Pairing with an exposed strand: a minibinder against a HEPN-domain protein

How does a small protein hold on to a strand at another protein's surface? The target here is a RiboL-PSP-HEPN domain-containing protein from Bacillota, and the site centers on a short strand near its start. Such a strand offers two things at once. Its backbone can form hydrogen bonds with a partner strand, and its side chains offer greasy patches that water covers poorly. Around it lie helices carrying serines, lysines and a tryptophan, so a binder must match strand, grease and charge together. Every structure and every outcome described here is computed, not measured, and whether any of these designs really binds is unknown.

The target sequence: MEDNSLDCGLTISNMSHELFNDALYYKEQSETFTDFFIQWRYKRSAIISFCASAEAWMSSLIKCNLKDKSISSREQEVLDFINDHNANMPVGYNNVRRKLYNFIPAAITGSTLNWTTNRNVNFERYIVLSNMRNNIVHYATRNGSVIRSNEFSDLLDQAAQIIEDLFNEYDILGSRVKTPSWFKERLSKEI

The starting binder, a minibinder of 64 residues: MIEIDTDDAKLKIKADDDNIQIYIQFKEDVTEEEARKLMEALLELSLKGLPFENYSITIEIYKR

Backbone model:
């Protein structure tokens, strides 16, 4: 008489939350090791995951704010790319400043913001963080020392706050979806 | 967290704004095909109540 009972699980979760939690975990791991190379392994992983979390929520912001609207062909091109990265990337969508000032605000209000006359300090803080992540993924030997610098460590320490402050700006701008509470988390957990 | 414990199954549900976790521990024999159909139906129902964008979806079925 054998027991053939089954266990079943269904998990639906937001990838931005999972990646943010991953980043917190990697940051915590970097703080527990004494080996310099292990510490930097985890520091690099943390900043990559923080930025990946932010990028995932940027995609969610655009999708949620365009949902159930009559949208232009350009807006459809952005949605197609967000849903399938084999689609053509819209012109300028790989530029983080354009994403923050143009693509996301246009989805929320229908109008872009002007970074030359009305710089947003929280957008600029995220751009600095994103540029540091780019030094890892688009490594150039001339600038190799930047990715093991005190500046890198300082940005990593502020990364969670930078991301929370960034997305709160879109709440102020009038996003149809509020900034999720997981961006307030500072310790990793099981999710 | 909702926990329901019956003669036929134990059910645990955890849900918030962007996360739904449903765990079912069957106490009687259920085939994998029956379990999969149930989990797919639960997925469909869950998605109707959510902003459906950029979700990670995992269905797991295994013998205890």
């Amino acid at each position: 008489m054998e027991d053939n009972s089954l266990d079943c699980g269904l998990t639906i979760s937001n990838m931005s939350h999972e990646l943010f939690n991953d980043a917190l975990y990697y940051k915590e791991q970097s703080e527990t090791f004494t080996d310099f190379f292990i510490q930097w392994r985890y520091k690099r992983s943390a900043i990559i995951s923080f930025c990946a979390s932010a990028e995932a929520w940027m995609s969610s912001l655009i999708k949620c704010n365009l949902k159930d609207k009559s949208i232009s062909s350009r807006e459809q091109e952005v949605l197609d790319f967000i849903n399938d990265h084999n689609a053509n990337m819209p012109v300028g969508y790989n530029n983080v400043r354009r994403k923050l000032y143009n693509f996301i605000p246009a989805a929320i209000t229908g109008s872009t913001l002007n970074w030359t006359t009305n710089r947003n300090v929280n957008f600029e803080r995220y751009i600095v963080l994103s540029n540091m992540r780019n030094n890892i993924v688009h490594y150039a030997t001339r600038n190799g020392s930047v990715i093991r610098s005190n500046e890198f460590s300082d940005l990593l320490d502020q990364a969670a706050q930078i991301i929370e402050d960034l997305f709160n700006e879109y709440d102020i701008l009038g996003s149809r979806v509020k900034t999720p509470s997981w961006f307030k988390e500072r310790l990793s957990k099981e999710i | 967290m909702i926990e329901i414990d019956t003669d036929d199954a134990k059910l645990k549900i955890k849900a918030d704004d962007d996360n739904i976790q449903i765990y079912i521990q069957f106490k009687e024999d259920v085939t994998e095909e029956e379990a999969r159909k149930l989990m797919e139906a639960l997925l469909e129902l869950s998605l109707k109540g959510l902003p459906f964008e950029n979700y990670s979806i995992t269905i797991e079925i295994y013998k205890r």

In the starting model, the target's strand, L6 to N14, pairs with two binder strands. I20, I22, I24 and F26 of the binder pair with it through one strand, and S56, T58, E60 and Y62 through the other. The binder's helix adds M39, L43 and L47, which cover the target's C8, L10 and I12. Every substitution below is in the binder, and each trial is compared with the parent sequence, the best design so far.

What happens if the helix takes E32→Q, the loop F52→L, and the second pairing strand I57→L? The trio is predicted to be deleterious, and the parent sequence stands. E32 had only a light touch on the target's L6, I57 grazed L10, T11 and I12, and F52 had no lasting contact. The variant gives no reliable placement on the target, so its new contacts are unknown. Such light contacts do not explain the loss.

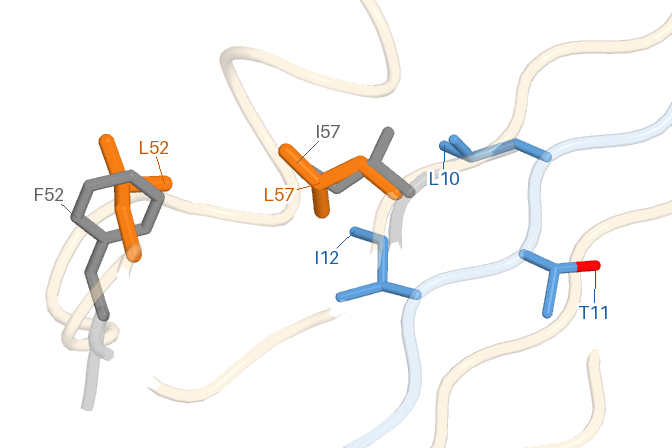
Binder substitutions F52→L and I57→L near the target's L10, T11 and I12, with the old side chains gray, the new ones orange and the target's residues blue, laid onto the earlier design's pose. In every panel, a dashed line is a polar contact in that particular model; the discussion ignores those that don't recur across predictions.

Can the middle of the first pairing strand carry a charge? This trial makes I24→D, along with D29→N and T31→S in the nearby loop. It underperforms the parent sequence in silico and is dropped. I24 had a backbone hydrogen bond to the target's C8, while D29 and T31 only grazed N4, S5 and L6. The model no longer docks dependably. One inference is that a charged aspartate suits this greasy strand poorly, though the trial does not isolate it.

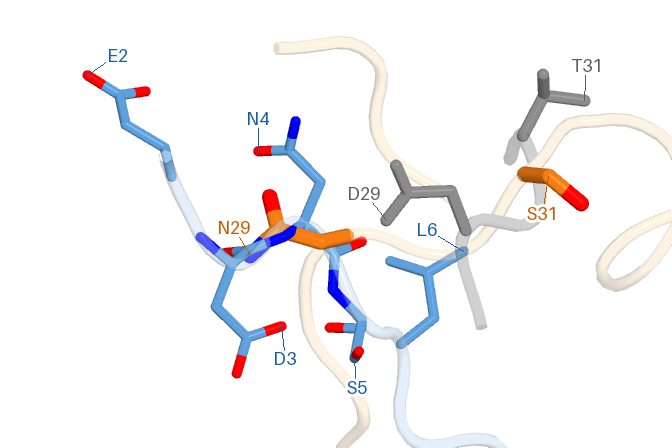
Binder substitutions D29→N and T31→S beside the target's D3, N4, S5 and L6, laid onto the earlier design's pose.

Would more aromatic surface help? Here D29→T changes the loop, L47→F the end of the helix, and E53→Y the loop before the second pairing strand. The predicted effect is negative, and nothing is carried forward. L47 had rested against the target's I12, and E53 against K63. No trustworthy pose shows what replaces those contacts. Swapping acidic E53 for tyrosine removes a negative charge beside a lysine, which may contribute.

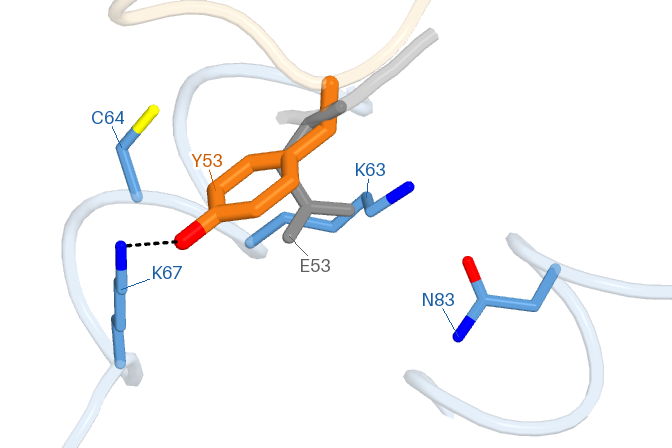
Binder substitution E53→Y near the target's K63, C64, K67 and N83.

How much does the first pairing strand depend on its isoleucines? The trial tests I20→S and I24→L together. The pair is computed to be unfavorable, so the parent sequence keeps both isoleucines. Each had a backbone hydrogen bond to the target, I20 to I12 and I24 to C8, and the variant has no dependable pose in which to look for them. Serine is smaller and more polar than isoleucine, a likely reason for at least part of the loss.

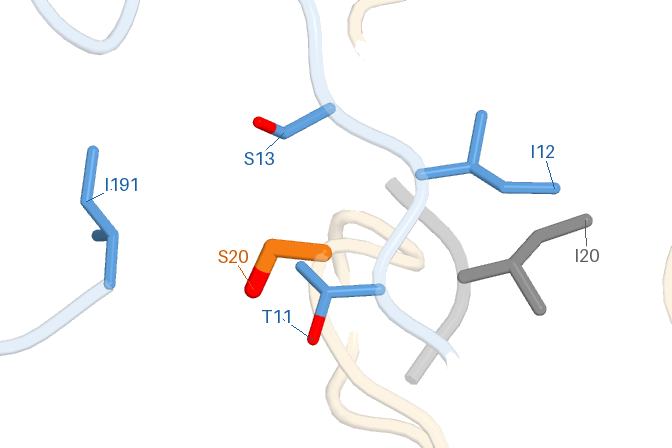
Binder substitution I20→S near the target's T11, I12, S13 and I191, laid onto the earlier design's pose.

What if the first pairing strand loses a hydroxyl, Y23→F, while the helix gains a ring, L47→F? Together they underperform in silico, and neither is kept. Y23 had only brushed the target's C8, whereas L47 had covered I12. The docked arrangement is again uncertain. Phenylalanine is bulkier than leucine and may fit poorly at 47, where it has now failed to help twice, each time in company.

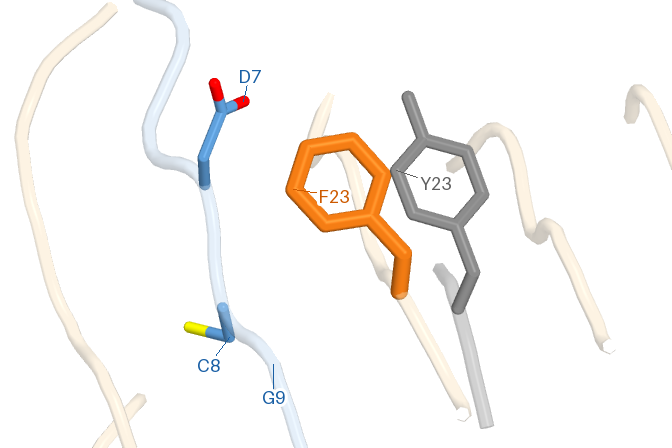
Binder substitution Y23→F near the target's D7, C8 and G9.

Is there room for larger side chains along the paired strands? This trial makes V30→F in a loop, and S56→H and T58→Y in the second pairing strand. It is predicted to be deleterious, and the parent sequence is unchanged. S56 had paired with the target's S13 and rested on M15, T58 had paired with T11, and V30 had skimmed L6. With no settled pose, the fate of these contacts is unknown. All three substitutions add bulk, which may crowd the interface.

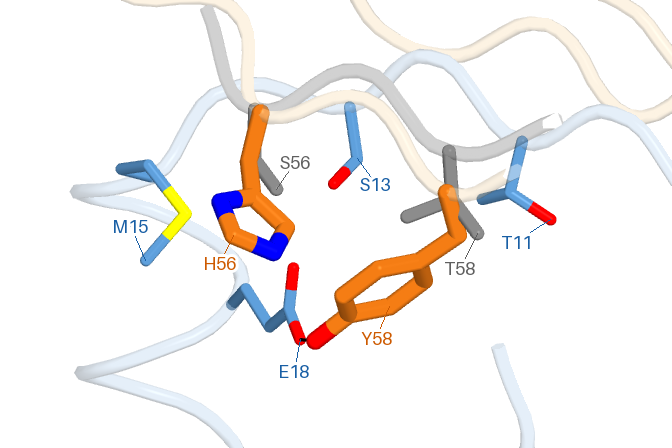
Binder substitutions S56→H and T58→Y near the target's T11, S13, M15 and E18.

Suppose the change is gentler: I20→V in the first pairing strand, and Y62→K at the end of the second. The pair outperforms the parent sequence in silico, so both substitutions are carried forward. V20 keeps the backbone hydrogen bond to the target's I12 and now also rests its side chain there. K62 keeps Y62's backbone hydrogen bond to D7 and shows nothing new. Valine stays greasy, which plausibly suits I12, but the two effects are not separated.

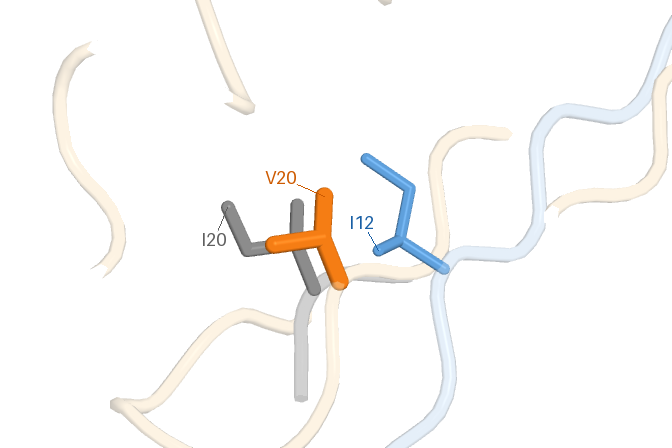
Binder substitution I20→V beside the target's I12.

Do I24→V in the strand, D29→Y in the loop and F52→L in the other loop add anything? They are predicted to be neutral, and the parent sequence stays. V24 keeps the backbone hydrogen bond to the target's C8, and Y29 lies against N4 as D29 did. L52 still meets W57 but gives up V177. Elsewhere, Y23 loses its contact with G9, and E53 loses C64. Valine and leucine are still greasy, which may be why so little changes.

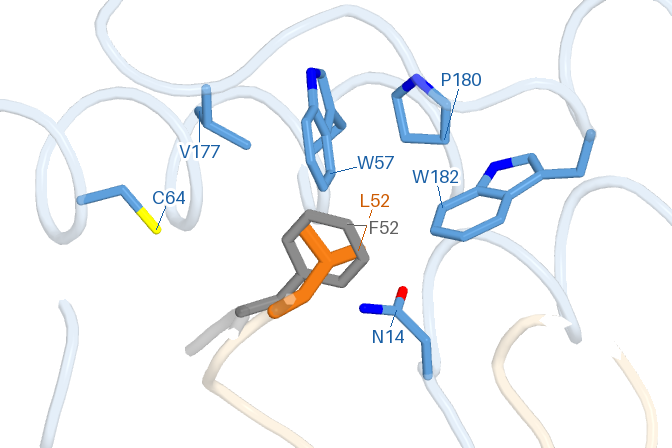
Binder substitution F52→L near the target's N14, W57, C64, V177, P180 and W182.

How does the interface fare with F26→G in the first pairing strand and Y55→P in the second? It is computed to be strongly unfavorable, and the parent sequence keeps both aromatics. F26 had paired with the target's L6 and covered L6 and C8. Y55 had lain against I12 and S13. The variant yields no credible docked model. Each substitution removes an aromatic ring, so lost greasy surface is a reasonable inference, with the blame undivided.

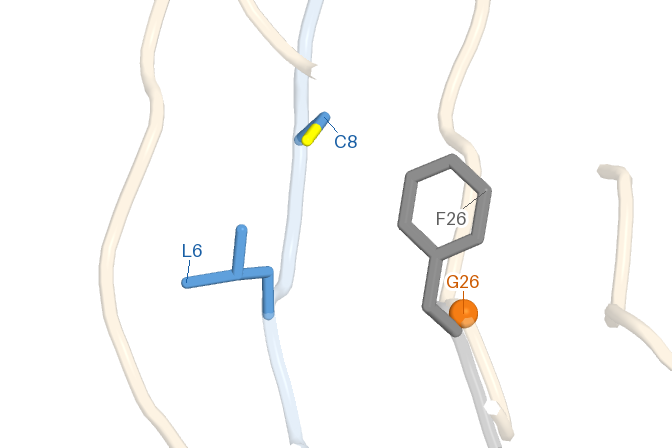
Binder substitution F26→G near the target's L6 and C8, laid onto the earlier design's pose.

And if the ring at 26 is kept but given a hydroxyl, F26→Y, with Q25→Y beside it? The predicted effect is neutral, so neither is adopted. Y26 retains the pairing with the target's L6 and the contacts with L6 and C8. Y25 now rests on D7, which Q25 had only grazed. Tyrosine preserves the aromatic ring, which fits the unchanged result.

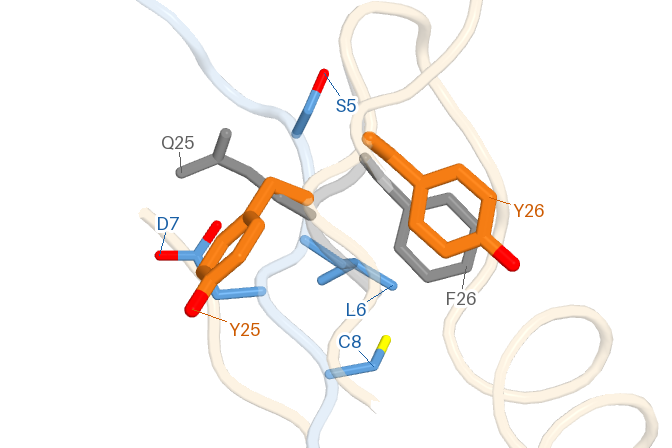
Binder substitutions Q25→Y and F26→Y near the target's S5, L6, D7 and C8.

Is a salt bridge worth trading for grease? The trial makes E53→I in the loop, D17→E in another loop and S56→N in the second pairing strand. The set is computed to be favorable, and all three enter the parent sequence. E53 had a salt bridge with the target's K67, a backbone hydrogen bond to S60, and contacts with K63 and C64. I53 instead lies against W57 and S60. E17 gains a hydrogen bond to S181, and N56 keeps S56's pairing with S13 and its contact with M15. Nearby, N19 and Y23 gain hydrogen bonds to N14 and D7. Greasy isoleucine plausibly suits W57, though no single substitution earns the credit.

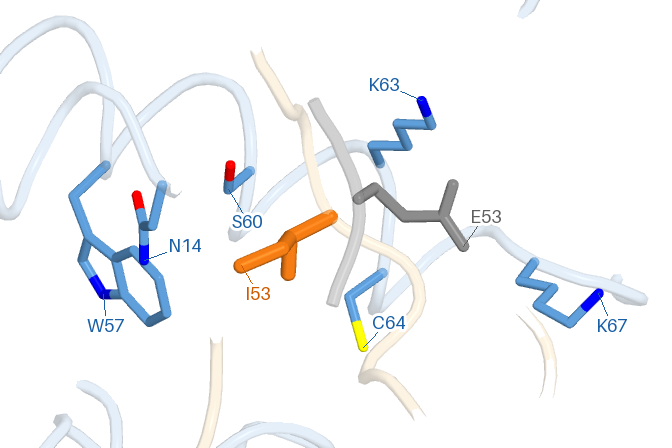
Binder substitution E53→I near the target's N14, W57, S60, K63, C64 and K67.

Can the neighboring loop position turn greasy as well? N54→L is tested with E28→I, in a loop at the other end. The pair underperforms in silico and is set aside. N54 had a hydrogen bond to the target's K63 and a backbone hydrogen bond to S60. L54 merely grazes its surroundings, from S13 to K63. E28's slight touch on S5 disappears, and D18 and N19 lose hydrogen bonds to N14, while N19 gains contact with S13. Leucine's side chain cannot form hydrogen bonds, a likely part of the cost.

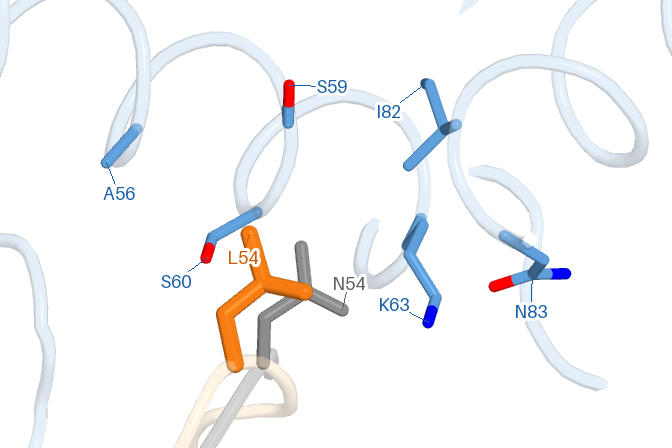
Binder substitution N54→L near the target's A56, S59, S60, K63, I82 and N83.

Y23→F returns, now with T31→S in the loop: does the tyrosine's hydroxyl matter in this newer background? The pair is predicted to be beneficial, and both substitutions are carried forward. Yet Y23 had a hydrogen bond to the target's D7 and rested on it, while F23 only skims C8. S31 touches L6 as lightly as T31 did. The contacts do not explain the gain.

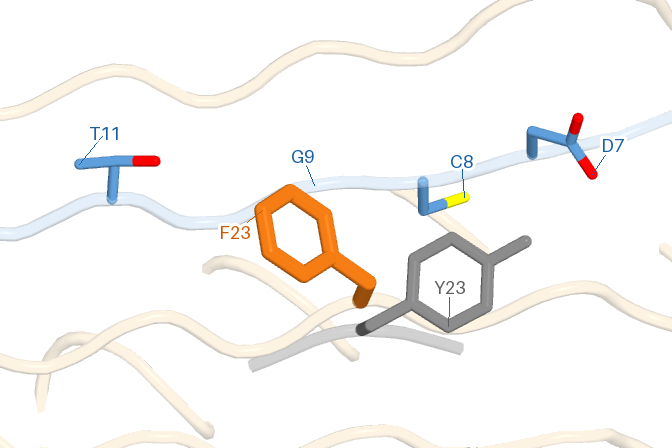
Binder substitution Y23→F near the target's D7, C8, G9 and T11.

Can hydrogen bonds stand in for greasy contact? This trial makes F26→T in the first pairing strand, L47→A in the helix and K14→R in an outer strand. The predicted effect is strongly negative, and the parent sequence stays. T26 keeps its pairing with the target's L6 and even adds hydrogen bonds to S5 and L6, but it loses F26's cover over L6 and C8. A47 no longer reaches I12. R14 grazes E190 and I191 just as K14 did. The smaller side chains give up greasy surface, and the added hydrogen bonds apparently do not repay it.

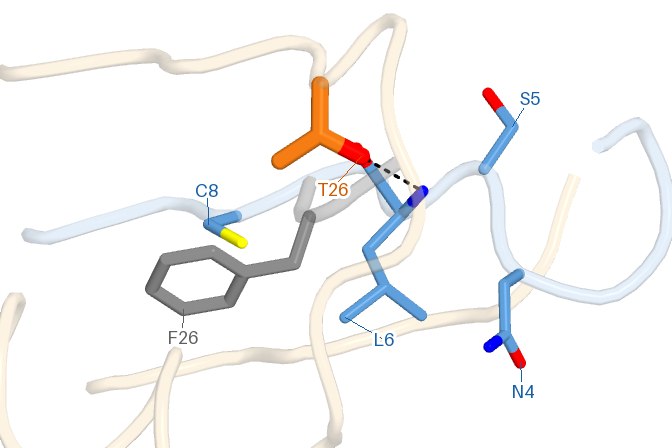
Binder substitution F26→T near the target's N4, S5, L6 and C8.

What does N54→L do in different company, with F52→P in the same loop and Q21→K in the first pairing strand? The trio outperforms the parent sequence in silico, and all three are carried forward. L54 now pairs with the target's M15 through its backbone, rests on M15 and S59, and keeps the backbone hydrogen bond to S60. P52 sits against C64 and K67, where F52 had met K63 and K67. K21 reaches T11 and forms a hydrogen bond to the backbone of I191. N56 gains a hydrogen bond to E18, while I57 loses contact with I12. Greasy leucine plausibly suits M15, but the gain belongs to the trio.

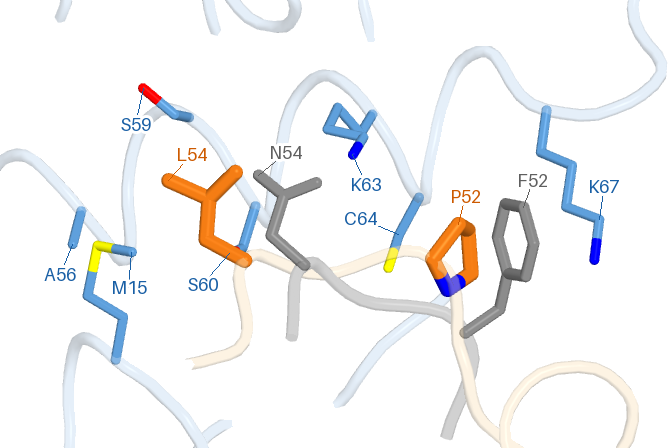
Binder substitutions F52→P and N54→L near the target's M15, A56, S59, S60, K63, C64 and K67.

Do I24→V and Q25→G in the first pairing strand, with V30→I in the loop, improve matters? They are predicted to be neutral, so the parent sequence is kept. V24 holds the backbone hydrogen bond to the target's C8, and G25 grazes L6 and D7 as Q25 did. I30 now rests on L6, and F23 on D7, but L47 loses I12. Small gains and losses may simply cancel.

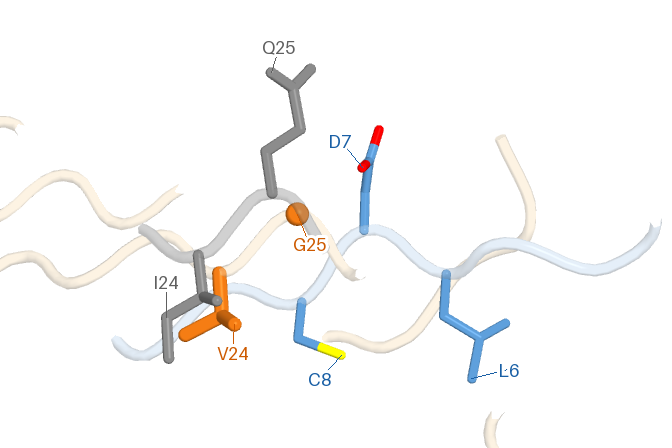
Binder substitutions I24→V and Q25→G near the target's L6, D7 and C8.

The best design overall is therefore the parent sequence that already carries K21, P52 and L54. It is predicted to outperform the starting binder by a wide margin, with a confidently modelled interface.

The final binder: MIEIDTDDAKLKIKADEDNVKIFIQFKEDVSEEEARKLMEALLELSLKGLPPILYNITIEIKKR

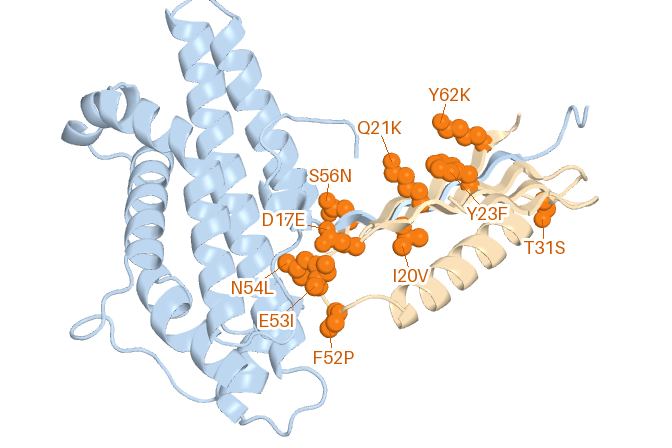
The whole final complex, with the target in pale blue, the binder in pale orange, and the side chains that differ from the start shown as orange spheres.

So what does this target want from a binder? Above all, the predictions favor two strands that pair with its L6 to N14 stretch. In the first, position 26 needs an aromatic ring over L6 and C8: tyrosine is tolerated, while glycine and threonine each appear in strongly unfavorable trials. Position 24 accepts isoleucine or valine; the trials with aspartate and leucine there both do worse, though in company. Position 20 does well with valine against I12, and the trial with serine there does poorly.

In the second strand, position 56 favors a modest polar residue such as asparagine, near S13, M15 and E18. The trial that put larger side chains at 56 and 58 does worse. In the loop before it, isoleucine at 53 and leucine at 54 bring grease to W57, M15 and S59, but leucine at 54 helps only in one of its two settings. On the helix, M39 and L43 cover C8 through I12 throughout. Leucine at 47 is the safer choice, since every trial replacing it does worse, always alongside other substitutions.

At the edges, the models favor glutamate at 17 near S181, lysine at 21 near I191, and R64 kept for its salt bridge with D7. What should be avoided? Most clearly, trading the ring at 26 for something small, even when new hydrogen bonds appear in exchange. More tentatively, avoid charge or small polar groups among the greasy residues of the first strand, and added bulk where the strands pair.